Target, a DUF1811 family protein from Thermicanus: MQKRFSQYTKEELKEEANRLKEELTKTRAEGEHSRANVLEKRYYLALSYLKDPGEILPGVTYSILGDGRELMVEWIDGVMAWGYLYGDRSGEKVAFPIGQLAPKRTCRHH

Starting antibody Fv, with heavy (HC) and light (LC) chains each numbered sequentially: VH: EVQLVESGGGLVQPGGSLRLSCAASEFTFSSYDMSWVRQAPGKGLEWVSVIFREGTTLYADSVKGRFTISRDNSKNTLYLQMNSLRAEDTGVYYCARSDKPIIDYWGQGTLVTVSS VL: DIQMTQSPSSLSASVGDRVTITCQASQDVSIYLNWYQQKPGKAPKLLIFDAETLETGVPSRFSASGSGTDFTFTISSLQPEDIATYYCHQSLRFPQTFGQGTRLEIK

Here is the predicted structure of the unmutated complex.
Amino acid sequence: MQKRFSQYTKEELKEEANRLKEELTKTRAEGEHSRANVLEKRYYLALSYLKDPGEILPGVTYSILGDGRELMVEWIDGVMAWGYLYGDRSGEKVAFPIGQLAPKRTCRHH
Amino acid sequence: EVQLVESGGGLVQPGGSLRLSCAASEFTFSSYDMSWVRQAPGKGLEWVSVIFREGTTLYADSVKGRFTISRDNSKNTLYLQMNSLRAEDTGVYYCARSDKPIIDYWGQGTLVTVSS
Amino acid sequence: DIQMTQSPSSLSASVGDRVTITCQASQDVSIYLNWYQQKPGKAPKLLIFDAETLETGVPSRFSASGSGTDFTFTISSLQPEDIATYYCHQSLRFPQTFGQGTRLEIK
């Protein structure tokens, strides 16, 4: 019986994250890209419940894993980081699970 | 299990004001985001406003500057202060609970009618 | 704002039929697409969230799929109690937006 990740124990979350990762690998190998995208997003959500929300700071811009865009985080709501997409002129607020966010990196050439 | 009971709807003239309340029970109110969603007679659903558990508020452009969402966690109550009401604000107003922006429970609604 | 467009706007079907409703978002909403059922005179009820996940207690004849901008909702074998209006809803961006609804009738 499926339930929301907010209702899982940490042990259940670790098991489900591993299952999603395995299924994602198989689905990509089979070329089912739409299904793989869904599994990947669910994987990030599961990881978010295993992550310390304090690792994502309001006022900081993060890379969105698997997306190519950046999120300027304005507030944290549970496991979701809310803010606006860099370069998005609509002013609309959007959320991403904290497990999908990574520090912004500056590429350096020497 | 989750209960949301709206009150405060009624008939009001254009330009008037009304305050909606939503009494929440059977869950930890302070742990959830709360929303108002409205439905004009015979029409679809329209998101109106949200108040996040940490206090941030957002509004639909159609109500911005006229409506104020607020909550009192000590009374398990959500509010919507509606000022400068217009005919197009007529509809059933639903109190709604959100978990990770998913609206998962709805009240039965309270009718607001704005007419002369 | 993200516009959500459902097809069809209404339909009639017989008990036991497979019913399919589509929802198209004007911008990418990832998996943050939800489906609601609203019976006449009642509040909406969550059926499916995050594109394809059934809410607790929802019968298995309901299913959904999709990501990005194109989403599908299916009732595999229509039952009399499924008379309702069905809405898709995107929860990625504010303002959150609903499709215009699909009114389902039993023939």

All structures and binding effects here are computed predictions, not measurements.

The first step, HC D33->S/LC F94->R, scores about level with the start. HC S33 replaces a negative charge near target D77 with a hydrogen bond. LC R94 keeps the contact with target W82 and the backbone hydrogen bond to K93, and also leans against K93. Lost LC contacts with target V38 and N37 may offset these gains. Neither mutation is kept.

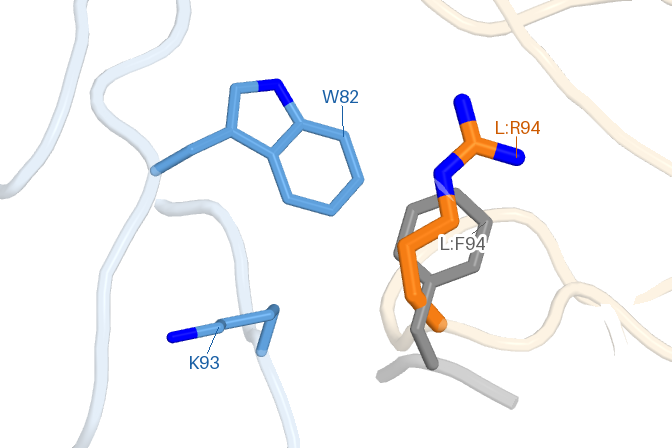
LC F94->R beside target W82 and K93, with the old side chain gray, the new one orange and target residues blue. Throughout, dashed lines are the polar contacts of just the one model drawn; the text goes by what most predictions agree on, which may be fewer bonds.

With HC L58->I/LC Y32->L/LC S91->W, predicted affinity is lower than for the start. HC position 58 shifts from target K93 to W75, while LC L32 only grazes the target. The bulky LC W91 reaches target M80 as HC K100 loses it, which suggests crowding. All three are dropped.

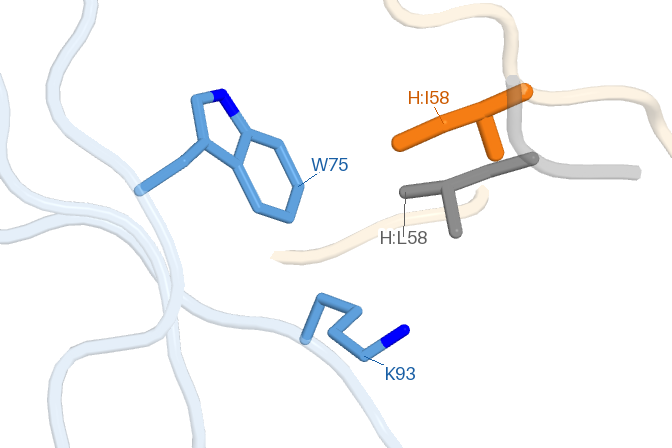
HC L58->I with target W75 and K93.

HC L58->Y/LC R93->Y scores far below the start and is discarded. The complex cannot be modelled reliably, so only the old contacts offer clues. LC R93 forms salt bridges with target loop residues D88 and E92, which neutral tyrosine cannot do. Disturbing the HC L58 contact with target K93 may also matter.

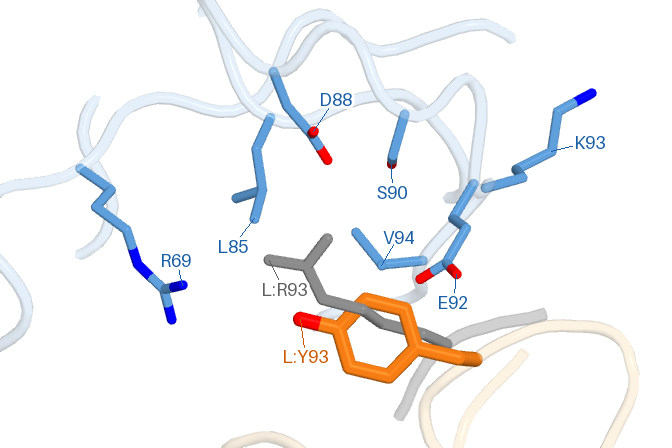
LC R93->Y near target R69, D88, E92 and V94.

Next, HC F52->Y/LC F49->W/LC L92->D is strongly disfavored by the calculation, and the start stands. Originally, HC F52 nestles against target W75, D77 and W82, LC F49 against target R4, and LC L92 against target V94. An added hydroxyl, a larger ring or a charge beside valine could each be harmful, but there is no dependable structure to tell them apart.

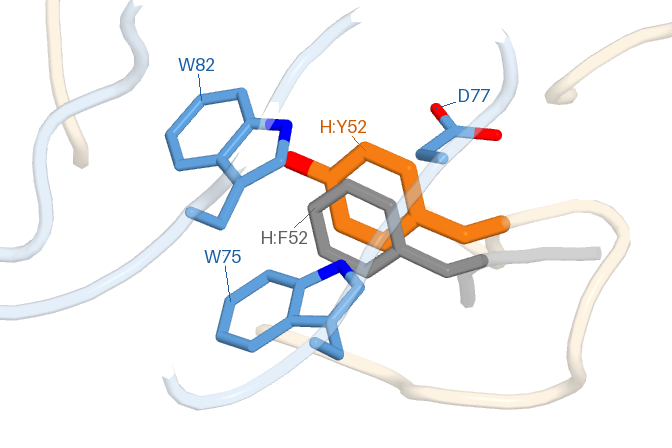
HC F52->Y with target W75, D77 and W82.

LC I31->L/LC F49->D/LC R93->A gives a much lower predicted affinity than the start and is set aside. Its binding mode is uncertain. Alanine cannot bridge to target D88 and E92, aspartate removes the ring lying against target R4, and leucine reshapes the side chain facing target V38 and K41. Any of these could contribute.

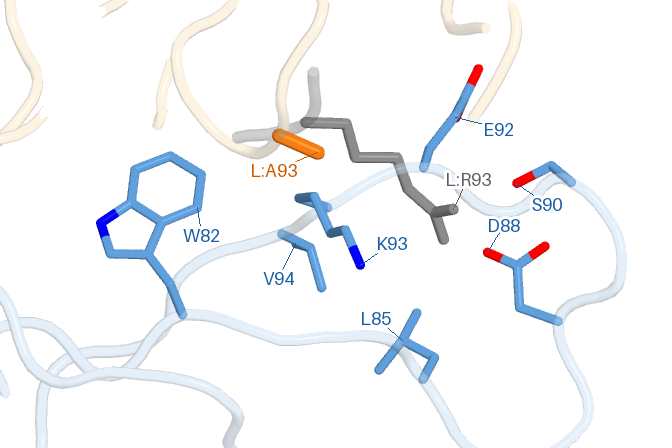
LC R93->A overlaid on the earlier design's pose, near target D88, E92 and V94.

HC E54->N/LC E55->D/LC L92->F scores above the start and becomes the best design so far. LC F92 retains the contact with target V94 and the backbone hydrogen bond to A95, and its ring now reaches F96. The shorter LC D55 still pairs with target R4, while HC N54 largely lets go of target W75. Elsewhere, LC D28 gains a salt bridge to target R69. Fuller coverage of the hydrophobic strand is a plausible benefit, though no single mutation can take the credit.

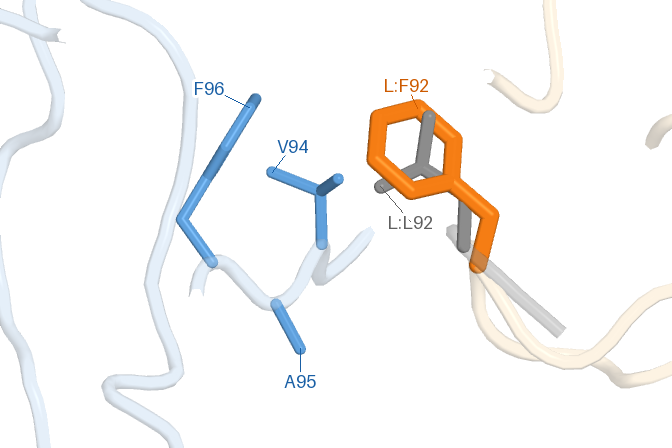
LC L92->F beside target V94, A95 and F96.

For LC F92->L/LC R93->E, predicted affinity is far lower than for the best design so far, so neither carries forward. No reliable complex emerges. Leucine at LC 92 was compatible with the starting interface, making the charge reversal the likelier cause: it would put an acid beside target D88 and E92.

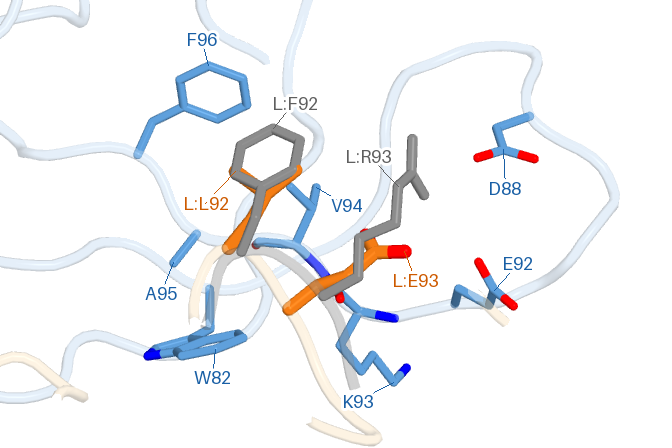
LC F92->L/LC R93->E overlaid on the earlier design's pose, with target D88, E92, V94 and F96.

The next step, HC R53->K/LC T53->I, is favored over the best design so far, and both mutations are kept. HC K53 preserves the salt bridge to target D77. LC I53 trades a hydrogen bond to target R42 for packing against R42 and Q2. Arginine's long stem can accommodate a hydrophobic neighbor, which may help here. HC K100 also moves from target M80 to D77 and G78, and LC S30 meets target K41.

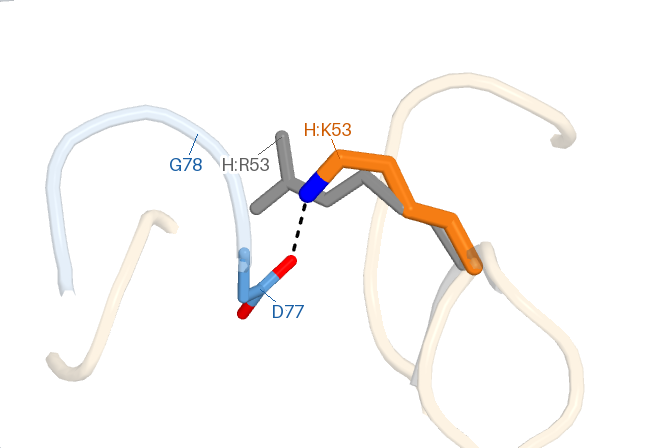
HC R53->K with target D77 and G78.

LC F94->Q alone raises predicted affinity further and is adopted. Like phenylalanine, glutamine rests against target W82 and keeps the backbone hydrogen bond to K93, so its own contacts do not explain the gain. The effect may be indirect: HC K100 leaves target D77 and G78 for L45 and M80, and LC Y32 also settles against M80.

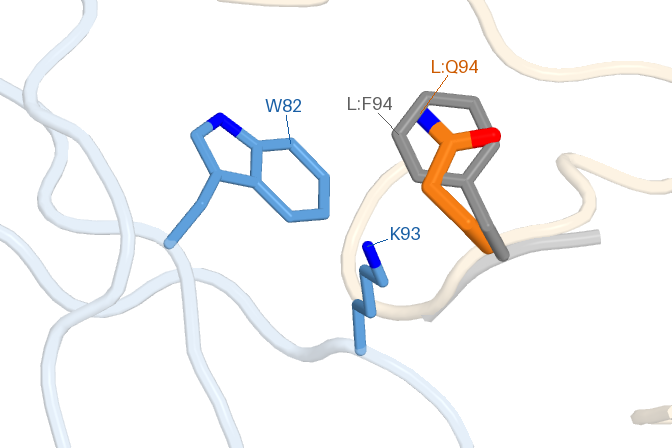
LC F94->Q with target W82 and K93.

LC S30->N/LC F49->L/LC F92->I roughly ties with the best design so far, which stays in place. LC N30 still touches target K41, and LC L49 still covers target R4, suggesting that a ring is optional there. LC I92 gives up target V94 and F96 but lies against A95 and keeps that backbone bond. New packing by LC Y32 and I53 may balance the losses, which include the salt bridge from LC D50 to target R42.

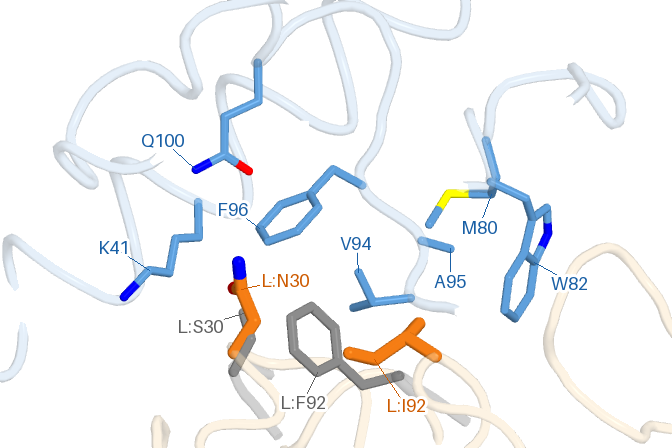
LC F92->I and LC S30->N with target K41, V94, A95 and F96.

HC D104->N/LC I31->D/LC D55->Y scores far below the best design so far and is dropped. With no trustworthy model, the explanation rests on what is removed. HC D104 and LC D55 both form salt bridges with target R4, and both become neutral. LC position 31 also loses the hydrophobic side chain that covered target V38, K41 and R42.

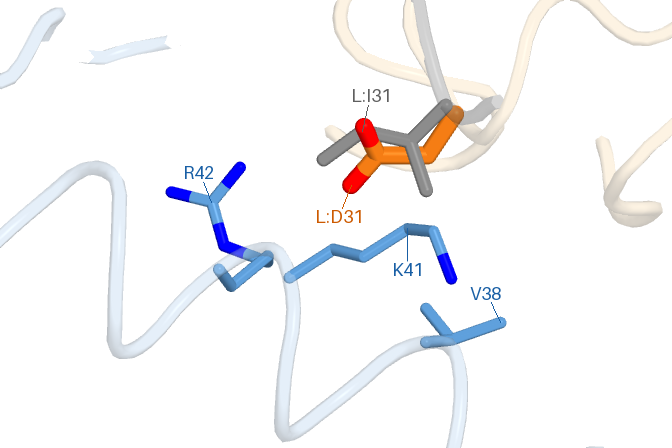
LC I31->D overlaid on the earlier design's pose, with target V38, K41 and R42.

HC D99->E/LC F49->N/LC T56->W is disfavored relative to the best design so far and is not kept. HC E99 maintains the salt bridge to target R4 and the hydrogen bond to S6, so the cost probably lies in the LC. There, N49 has no stable contact to replace the ring on target R4, and W56 loses threonine's contact with target M1 and its hydrogen bond to the Q2 backbone.

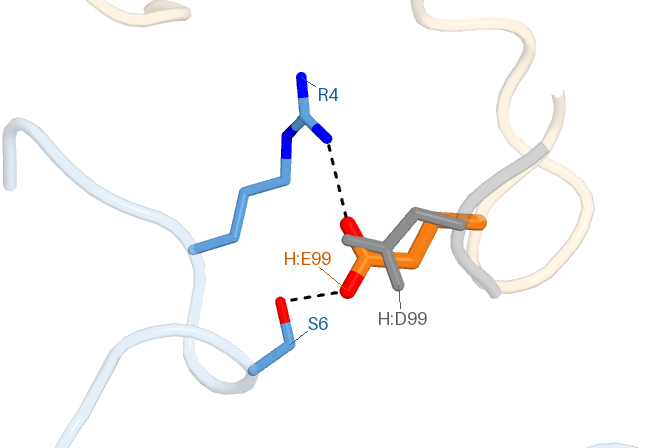
HC D99->E with target R4 and S6.

With HC K53->R/LC Y32->F/LC S91->G, predicted affinity is higher, giving a new best design so far. The restored HC R53 pairs with target D77 as lysine did. LC F32, lacking the hydroxyl, extends its contacts from target M80 to K41 and P97, a largely nonpolar setting that plausibly suits it. LC G91, like serine, only brushes target W82 but may leave its neighbors more room. HC P101 gains target M80, and the design improves even though HC D99 loses its bonds to target R4 and S6.

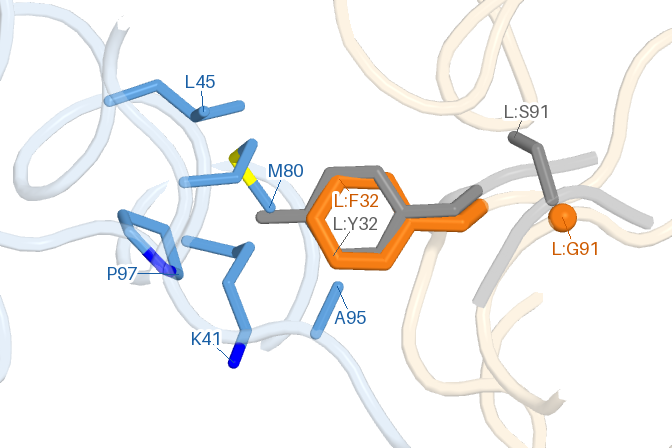
LC Y32->F and LC S91->G with target K41, L45, M80, A95 and P97.

LC I31->R/LC G91->R scores far below that design and is discarded. The antibody cannot be placed with confidence. LC R31 would bring positive charge toward target K41 and R42, while LC R91 would add bulk near target W82, so repulsion and crowding are both possible.

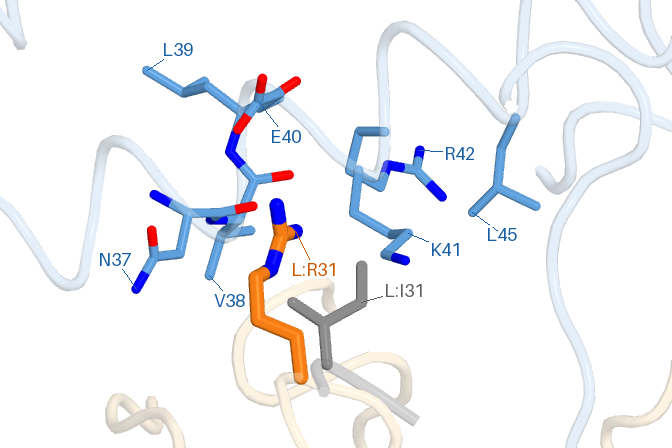
LC I31->R overlaid on the earlier design's pose, near target V38, K41 and R42.

LC E52->S leaves predicted affinity essentially unchanged, and the best design so far is retained. Serine loses most of glutamate's contact with target V38, suggesting that this contact contributes little.

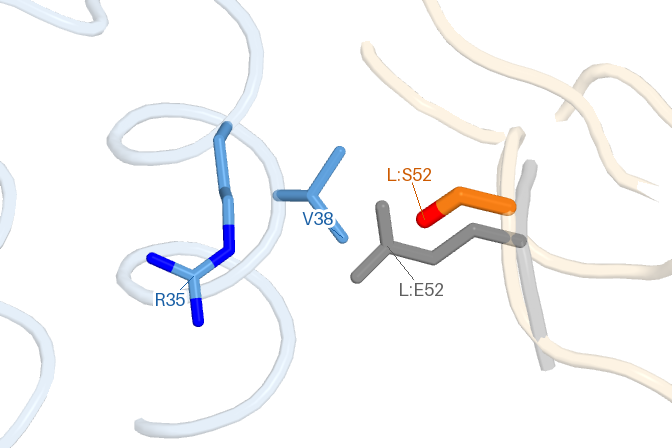
LC E52->S with target R35 and V38.

The best design overall scores far above the start and has a confidently modelled interface. It carries HC E54->N and LC Y32->F/T53->I/E55->D/S91->G/L92->F/F94->Q.

Final sequence: VH: EVQLVESGGGLVQPGGSLRLSCAASEFTFSSYDMSWVRQAPGKGLEWVSVIFRNGTTLYADSVKGRFTISRDNSKNTLYLQMNSLRAEDTGVYYCARSDKPIIDYWGQGTLVTVSS VL: DIQMTQSPSSLSASVGDRVTITCQASQDVSIFLNWYQQKPGKAPKLLIFDAEILDTGVPSRFSASGSGTDFTFTISSLQPEDIATYYCHQGFRQPQTFGQGTRLEIK

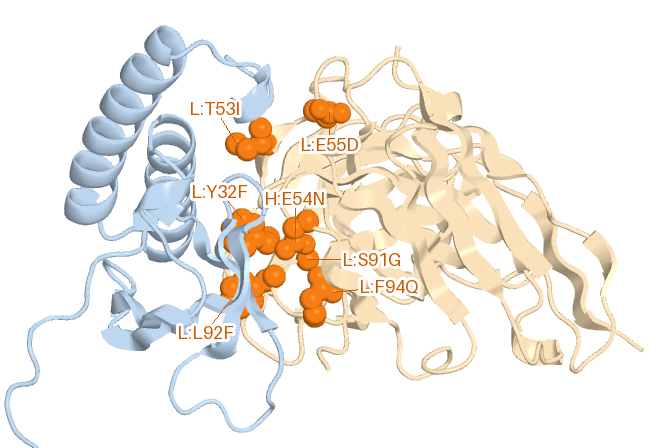
The final complex, with the target pale blue, the binder pale orange and side chains that differ from the start as orange spheres.

For this target, the predictions favor complementary charges at separate sites: LC R93 for target D88 and E92, arginine or lysine at HC 53 for target D77, acids at HC 104 and LC 55 for target R4, and LC D50 for target R42.

They also favor hydrophobic packing, with HC F52 against target W75 and W82, LC I31 and I53 on the helix bearing target R42, LC F32 against target M80 and P97, and phenylalanine or leucine at LC 49 over target R4. LC 92 and 94 hold the target strand through backbone bonds to A95 and K93. A hydrophobic side chain suits the former, and glutamine is preferred to phenylalanine at the latter.

The calculation argues against replacing LC R93 or I31, putting bulk at LC 91, making LC 49 polar, or neutralizing HC D104 and LC D55 together. Each of these warnings comes from combined mutations, so the blame on any one position remains an inference.